Changing an antibody Fv against cytochrome c-551

A lone tyrosine is the only aromatic residue in a patch of cytochrome c-551 otherwise rich in lysines, acidic residues and threonines. This electron carrier from Pseudomonadota is our target, and the binder is an antibody Fv. All structures and binding effects here are computed, not measured, and may be mistaken.

Target sequence: MIIGVASLALVGACPAHAEVNAAQAQALMKANKCGRCHAPDKTKSGPSLKKIALEYKDDADAESKIITQMTTGPTVKLKDGSEEEHTIIKEKNPDKLKNLAQWILSH

Starting design: VH: QVQLVQSGAEVKKPGASVKVSCKASGYTSTAAIIHWVRQAPGQGLEWMGWILAFIGSKNYAQKVQGRVTMTADTSTSTAYMDLRSLRSDDTAVYYCARNPYGLARIVWGQGTTVTVSS VL: DIVMTQTPLSLSVTPGQPASISCKSSQSLVRTYLPTALYWYLQKPGQPPQLLIYEASRRFSGVPDRFSGSGSGTDFTLKISRVEAEDVGIYYCMQDLHTPITFGQGTKVEIK

Binder residues carry H: for the heavy chain or L: for the light chain, and target residues have no prefix. Numbering is sequential along each chain and follows no antibody scheme. Each mutant is built on the best design so far, the incumbent, and compared with it.

1. We begin with H:I55D/H:S57L/L:L34T. In CDR-H2, H:Ile55 lies against Ile67 and Pro94 with a backbone hydrogen bond to Lys98, while H:Ser57 grazes Glu63 and Ser64. In CDR-L1, L:Leu34 rests on Tyr56. The predicted interaction loses a great deal of strength against the starting design, which we keep. No reliable pose emerges. Placing a charge against nonpolar side chains may be costly, but the changes cannot be separated.

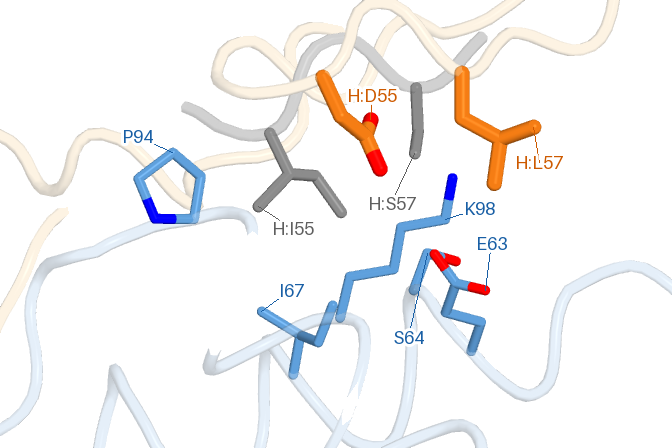
H:I55D/H:S57L near Ser64, Ile67, Pro94 and Lys98, with old side chains gray, new ones orange and target residues blue. The close-ups each come from a single predicted structure, whose polar contacts are dashed; the description keeps to bonds found in a majority of the models.

2. L:R31Y/L:L34F puts aromatic rings into CDR-L1. L:Arg31 sits near the similarly charged Lys65, and L:Leu34 contacts Tyr56. The pair is likely a major setback, and the incumbent stays. Removing a repulsion sounds helpful, but the mutant cannot be placed with confidence, so contacts offer no explanation.

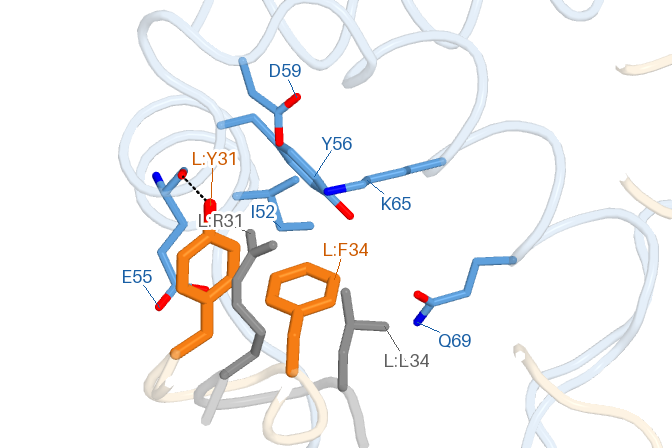
L:R31Y/L:L34F with Glu55, Tyr56, Asp59 and Lys65.

3. H:T28N/H:F54I/L:T32N spans CDR-H1, CDR-H2 and CDR-L1. H:Thr28 has no consistent partner, H:Phe54 lies against Ile67, Lys92 and Leu97, and L:Thr32 makes a backbone hydrogen bond to Glu55. The set is predicted to benefit binding and becomes the incumbent. H:Asn28 brushes Thr71, Thr72 and Ile88, H:Ile54 retains Leu97, and L:Asn32 keeps the backbone bond. H:Ala31 gains a backbone hydrogen bond to Thr71, so perhaps the heavy loops settle better, though no single change can claim the credit.

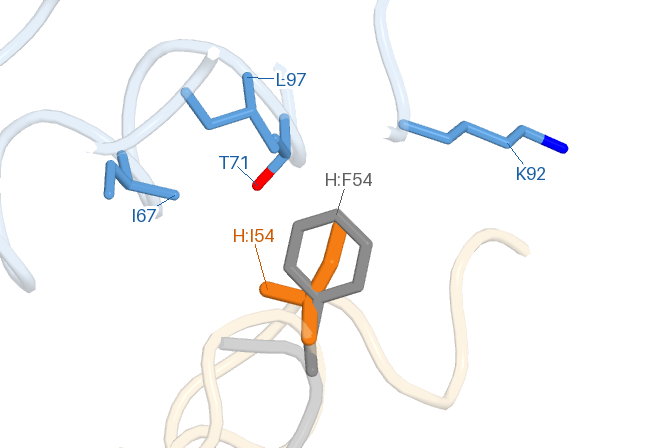
H:F54I with Ile67, Thr71, Lys92 and Leu97.

4. H:Y101Q/L:H98R alters both CDR3 loops, where H:Tyr101 just reaches Pro74 and L:His98 just reaches Asp59. The modelled interaction keeps the strength of the incumbent, and neither change is adopted. H:Gln101 meets Ile88, L:Arg98 forms a salt bridge with Asp59, and contacts appear elsewhere with Thr68, Thr72 and Glu83. The arginine also approaches Lys65, which may offset some of the gain.

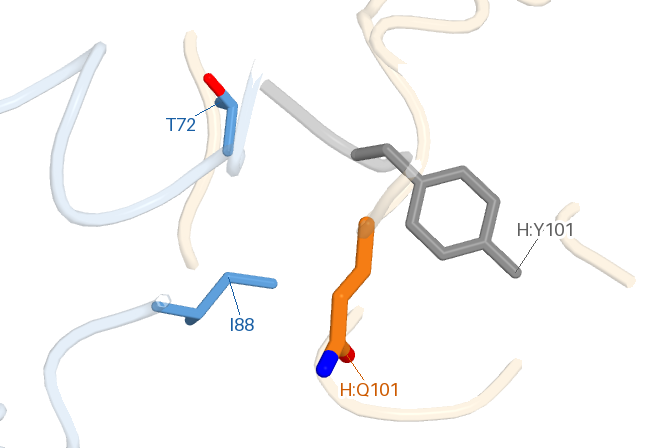
H:Y101Q with Thr72 and Ile88, the old binder overlaid on the new pose.

5. Next comes H:A32T/L:H98Y. H:Ala32 in CDR-H1 skims Thr68 and Thr72, and L:His98 skims Asp59. This is likely a wash, so the incumbent stands. H:Thr32 settles against Thr72, L:Tyr98 against Asp59 and H:Ile33 against Thr68, while L:Leu34 loses Glu55. Added packing on such polar residues may be worth little.

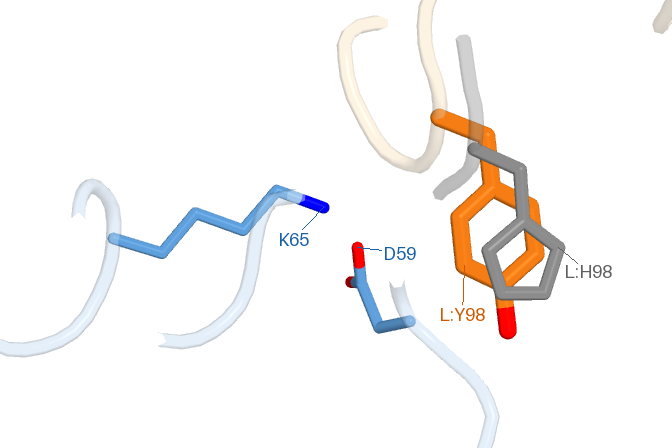
L:H98Y with Asp59 and Lys65.

6. L:T99K replaces a CDR-L3 threonine that hydrogen-bonds to Asp61. It is predicted to be severely detrimental to binding and is dropped. There is no trustworthy pose to inspect. Although lysine complements the aspartate's charge, it is plausibly too long for a place where a short hydroxyl side chain already reaches.

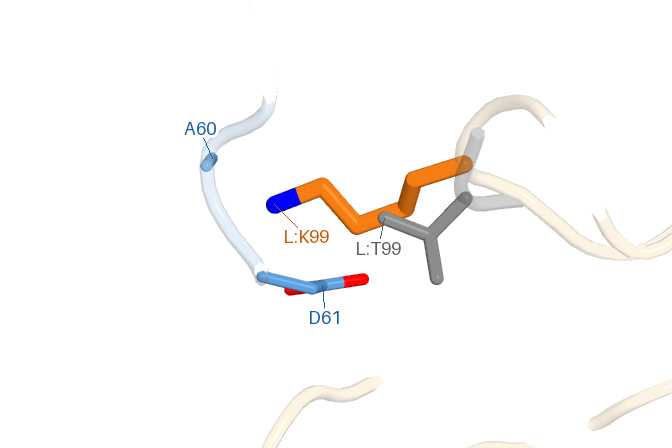
L:T99K with Ala60 and Asp61.

7. In H:I33F/L:H98R, both old residues make only light contact, H:Ile33 of CDR-H1 with Ser64 and Thr68, and L:His98 with Asp59. The computed interaction gains strength, and both changes carry forward. H:Phe33 spreads across Ser64, Lys65 and Thr68, and L:Arg98 forms a salt bridge with Asp59 despite nearby Lys65. H:Ala31 loses its bond to Thr71. Since the arginine also appears in the neutral mutant 4, the ring's coverage of the helix may make the difference, but neither change is tested alone.

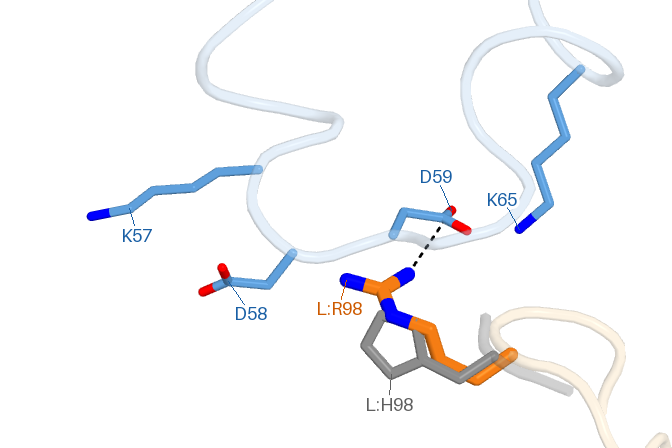
L:H98R with Lys57, Asp58, Asp59 and Lys65.

8. L:Y33E removes a CDR-L1 tyrosine that leans on Pro47 and Lys51 and hydrogen-bonds to the latter. It is likely an even trade, and tyrosine stays. L:Glu33 still lies against both residues and adds Glu55, with a backbone hydrogen bond there replacing the bond to Lys51. The ring therefore seems dispensable.

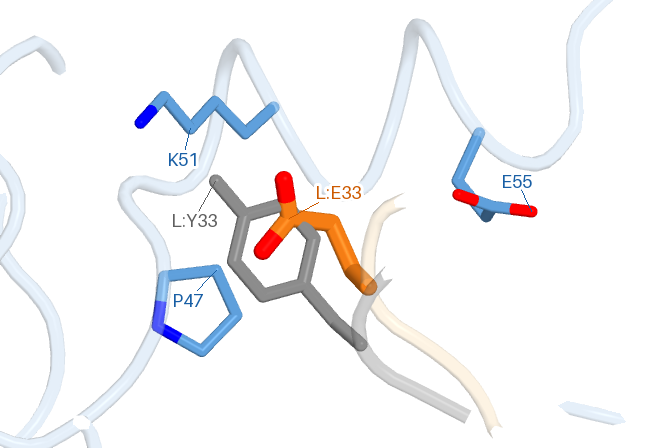
L:Y33E with Pro47, Lys51 and Glu55.

9. H:A31G deletes a CDR-H1 methyl group resting on Thr71. Applied to this binder, it is predicted to be beneficial and joins the incumbent. H:Gly31 makes a backbone hydrogen bond to Thr68, and H:Ser57 bonds to Ser64, while H:Ile55 gives up its Ser64 contact and its backbone bond to Lys98. Glycine's small size and flexibility probably let the loop approach the helix more favorably.

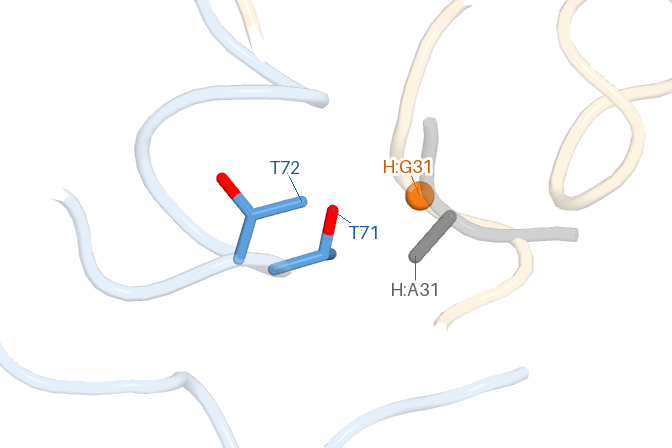
H:A31G with Thr71 and Thr72.

10. L:Y33Q/L:L34H changes neighbors in CDR-L1. L:Tyr33 now contacts Lys51 and Glu55, with a backbone bond to the latter, and L:Leu34 covers Glu55 and Tyr56. The predicted interaction holds level with the incumbent, which remains. L:Gln33 touches Pro47 and keeps the backbone bond, while L:His34 stays on Tyr56 and hydrogen-bonds to Glu55 and Gln69. Elsewhere, the H:Ser57 bond and the L:Arg98 approach to Lys65 both disappear. The new bonds may merely repay the cost of displacing water.

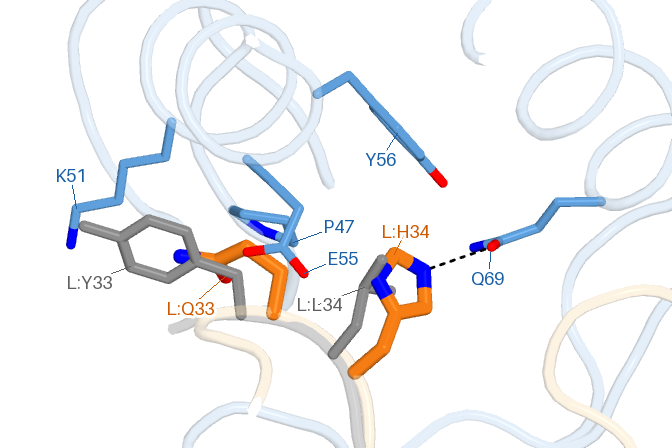
L:Y33Q/L:L34H with Pro47, Lys51, Glu55, Tyr56 and Gln69.

11. H:G31A/H:I54P restores alanine where H:Gly31 bonds to Thr68 and puts proline where H:Ile54 meets Thr71 and Leu97. It is likely a large setback and is discarded. H:Ala31 only grazes the target, H:Pro54 has no lasting contact, and other binder residues lose contacts with Ser64, Thr72 and Glu55. Undoing the glycine presumably costs something, and proline may also distort CDR-H2.

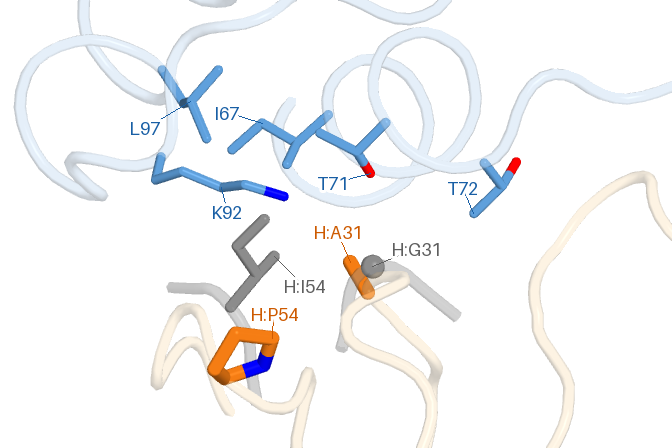
H:G31A/H:I54P with Ile67, Thr71, Thr72, Lys92 and Leu97.

12. Consider H:W50H/L:R98E. H:Trp50 in CDR-H2 covers Asp61 and Ser64, and L:Arg98 pairs with Asp59 close to Lys65. The combination is predicted to harm binding, so we keep the incumbent. H:His50 hydrogen-bonds to Asp61, L:Glu98 hardly reaches Lys65, and some heavy-chain packing on Thr68, Thr71 and Thr72 disappears. Losing the broad ring, the salt bridge or both could account for the decline.

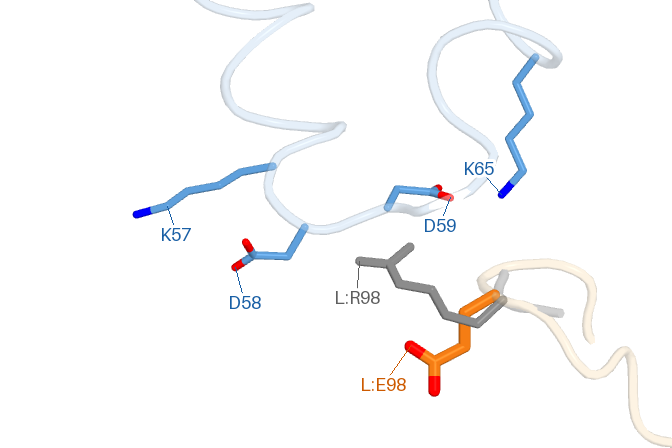
L:R98E with Lys57, Asp58, Asp59 and Lys65.

13. H:A32S/H:Y101Q replaces H:Ala32, lightly touching Thr68 and Thr72, and H:Tyr101, now against Lys65 and Thr68. The modelled interaction is about as strong as before, and the incumbent stays. H:Ser32 brushes Thr72, H:Gln101 keeps only Lys65, and H:Pro100 leaves Thr72. The lost contacts appear to carry little weight.

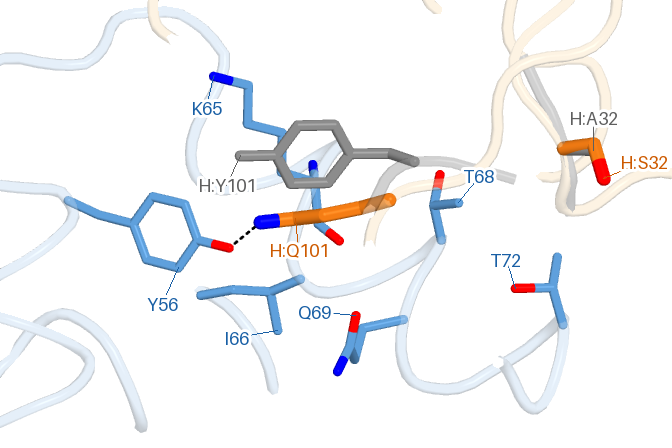
H:A32S/H:Y101Q with Tyr56, Lys65, Thr68, Gln69 and Thr72.

14. In H:S29N/L:T99S, the outgoing H:Ser29 of CDR-H1 skims Thr71 and Thr72, and L:Thr99 hydrogen-bonds to Asp61. The pair is likely an improvement and becomes the incumbent. H:Asn29 hydrogen-bonds to the backbone of Thr71, while L:Ser99 preserves the bond to Asp61. Asparagine's longer reach is a plausible cause, although the serine may contribute too.

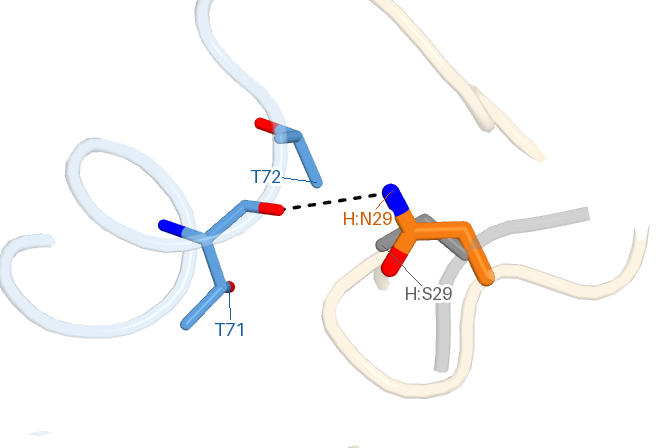
H:S29N with Thr71 and Thr72.

15. H:Y101Q/L:R58N changes H:Tyr101, which has no stable contact in this incumbent, and L:Arg58 of CDR-L2, which forms a salt bridge with Glu83. It is predicted to be neutral for binding and is not retained. H:Gln101 meets Lys65, and L:Asn58 loses touch with the target. Either the salt bridge is worth little or the glutamine compensates.

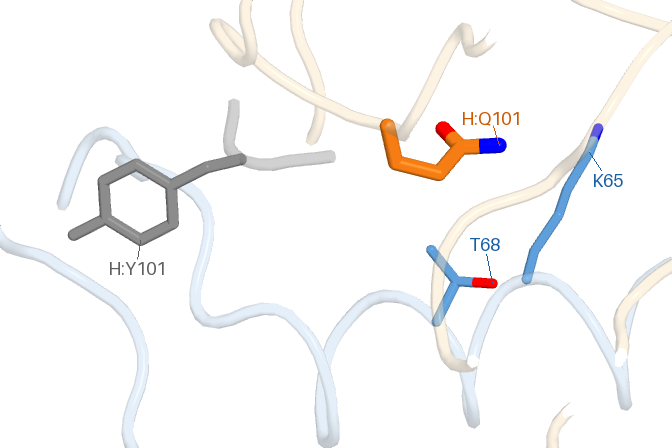
H:Y101Q with Lys65 and Thr68, the old binder overlaid on the new pose.

16. H:A32M lengthens the side chain that skims Thr68 and Thr72. The computed interaction matches the incumbent's strength, and alanine remains. H:Met32 rests on Thr72, as threonine does in mutant 5. This position seems to have room to spare and little to offer for filling it.

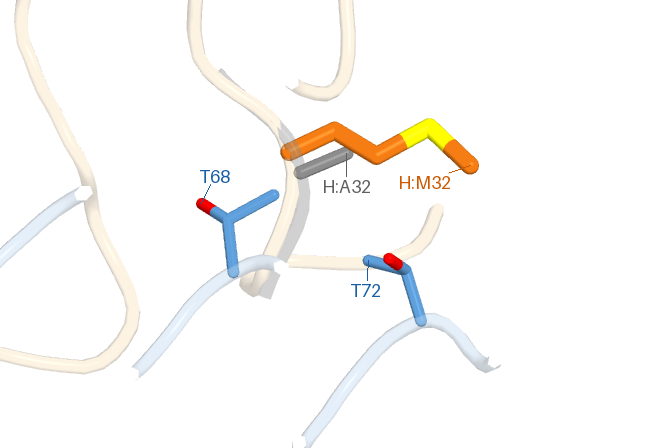
H:A32M with Thr68 and Thr72.

17. L:L34S/L:R58N shortens both the leucine on Glu55 and Tyr56 and the arginine paired with Glu83. It is likely a wash, leaving the incumbent in place. L:Ser34 only brushes Gln69 and Lys77, and L:Asn58 finds no regular partner. L:Arg31 gains a backbone hydrogen bond to Lys77, which may compensate, but neither old contact looks essential.

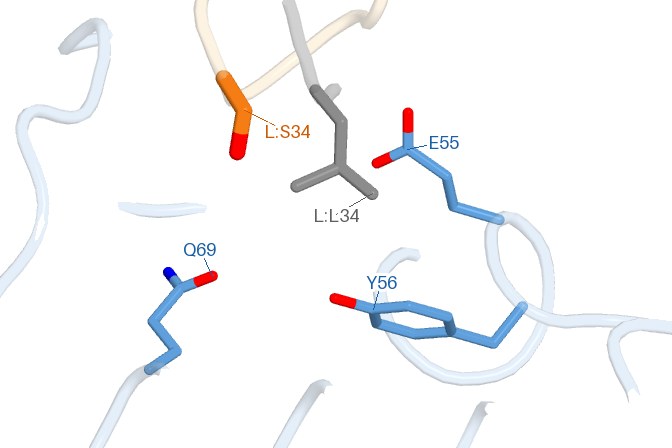
L:L34S with Glu55, Tyr56 and Gln69.

18. H:L52G/H:I55E alters CDR-H2, where H:Leu52 rests on Ser64 and H:Ile55 nestles among Ile67, Pro94, Leu97 and Lys98. It is predicted to be strongly detrimental and is rejected. The pose shifts, H:Gly52 loses contact, and H:Glu55 scarcely reaches the patch. H:Gly31, H:Phe33 and H:Ile54 also lose contacts. As in mutant 1, an acid may suit this largely nonpolar spot poorly despite Lys98, though removing the leucine could matter as well.

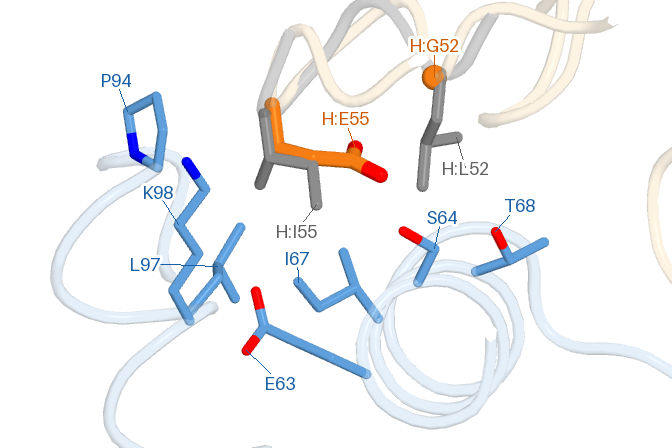
H:L52G/H:I55E with Ser64, Ile67, Pro94, Leu97 and Lys98.

The best design is mutant 14, which is predicted to bind far better than the start. It carries H:T28N/H:S29N/H:A31G/H:I33F/H:F54I and L:T32N/L:H98R/L:T99S.

Final design: VH: QVQLVQSGAEVKKPGASVKVSCKASGYNNTGAFIHWVRQAPGQGLEWMGWILAIIGSKNYAQKVQGRVTMTADTSTSTAYMDLRSLRSDDTAVYYCARNPYGLARIVWGQGTTVTVSS VL: DIVMTQTPLSLSVTPGQPASISCKSSQSLVRNYLPTALYWYLQKPGQPPQLLIYEASRRFSGVPDRFSGSGSGTDFTLKISRVEAEDVGIYYCMQDLRSPITFGQGTKVEIK

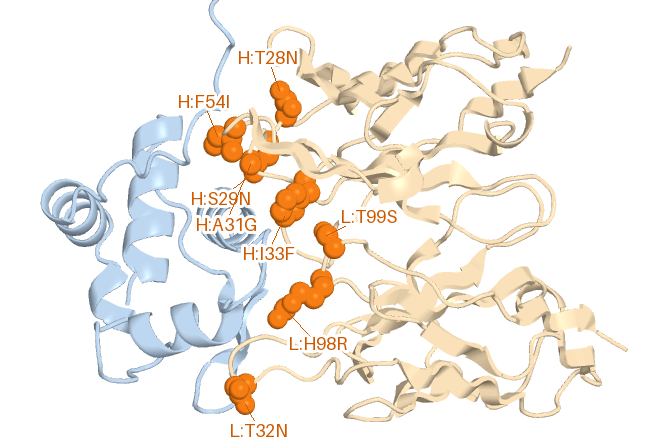
The final complex, with the target pale blue, the binder pale orange and side chains that differ from the start as orange spheres.

The predictions favor a heavy chain fitted closely to the helix running through Ser64, Thr68 and Thr71. That means a tiny H:Gly31 whose backbone bonds to Thr68, a polar H:Asn29 reaching the backbone of Thr71, and an aromatic H:Phe33 across the helix face, with H:Trp50 and H:Leu52 covering Ser64. Nonpolar H:Ile54 and H:Ile55 suit the patch around Ile67, Pro94 and Leu97. Of the adopted changes, only the glycine is tested alone.

On the light chain, the favored design offers a positive L:Arg98 to Asp59 and a short hydroxyl side chain, L:Ser99, to Asp61, which also bonds to H:Asn59. Backbone hydrogen bonds tie L:Asn32 and L:Tyr33 to Glu55, and L:Leu97 to Lys65. H:Ala32, H:Tyr101, L:Tyr33 and L:Arg58 appear tolerant of change, and L:Leu34, despite sitting on the site's tyrosine, gives way to histidine or serine in neutral mutants.

The predictions argue most directly against lysine in place of L:Ser99. On the evidence of combined changes, they also discourage acids in place of H:Ile55 or L:Arg98, proline in place of H:Ile54, and shrinking H:Trp50 or H:Leu52. On this highly charged surface, an opposite charge nearby is not enough: the side chain also seems to need the size and shape to fit.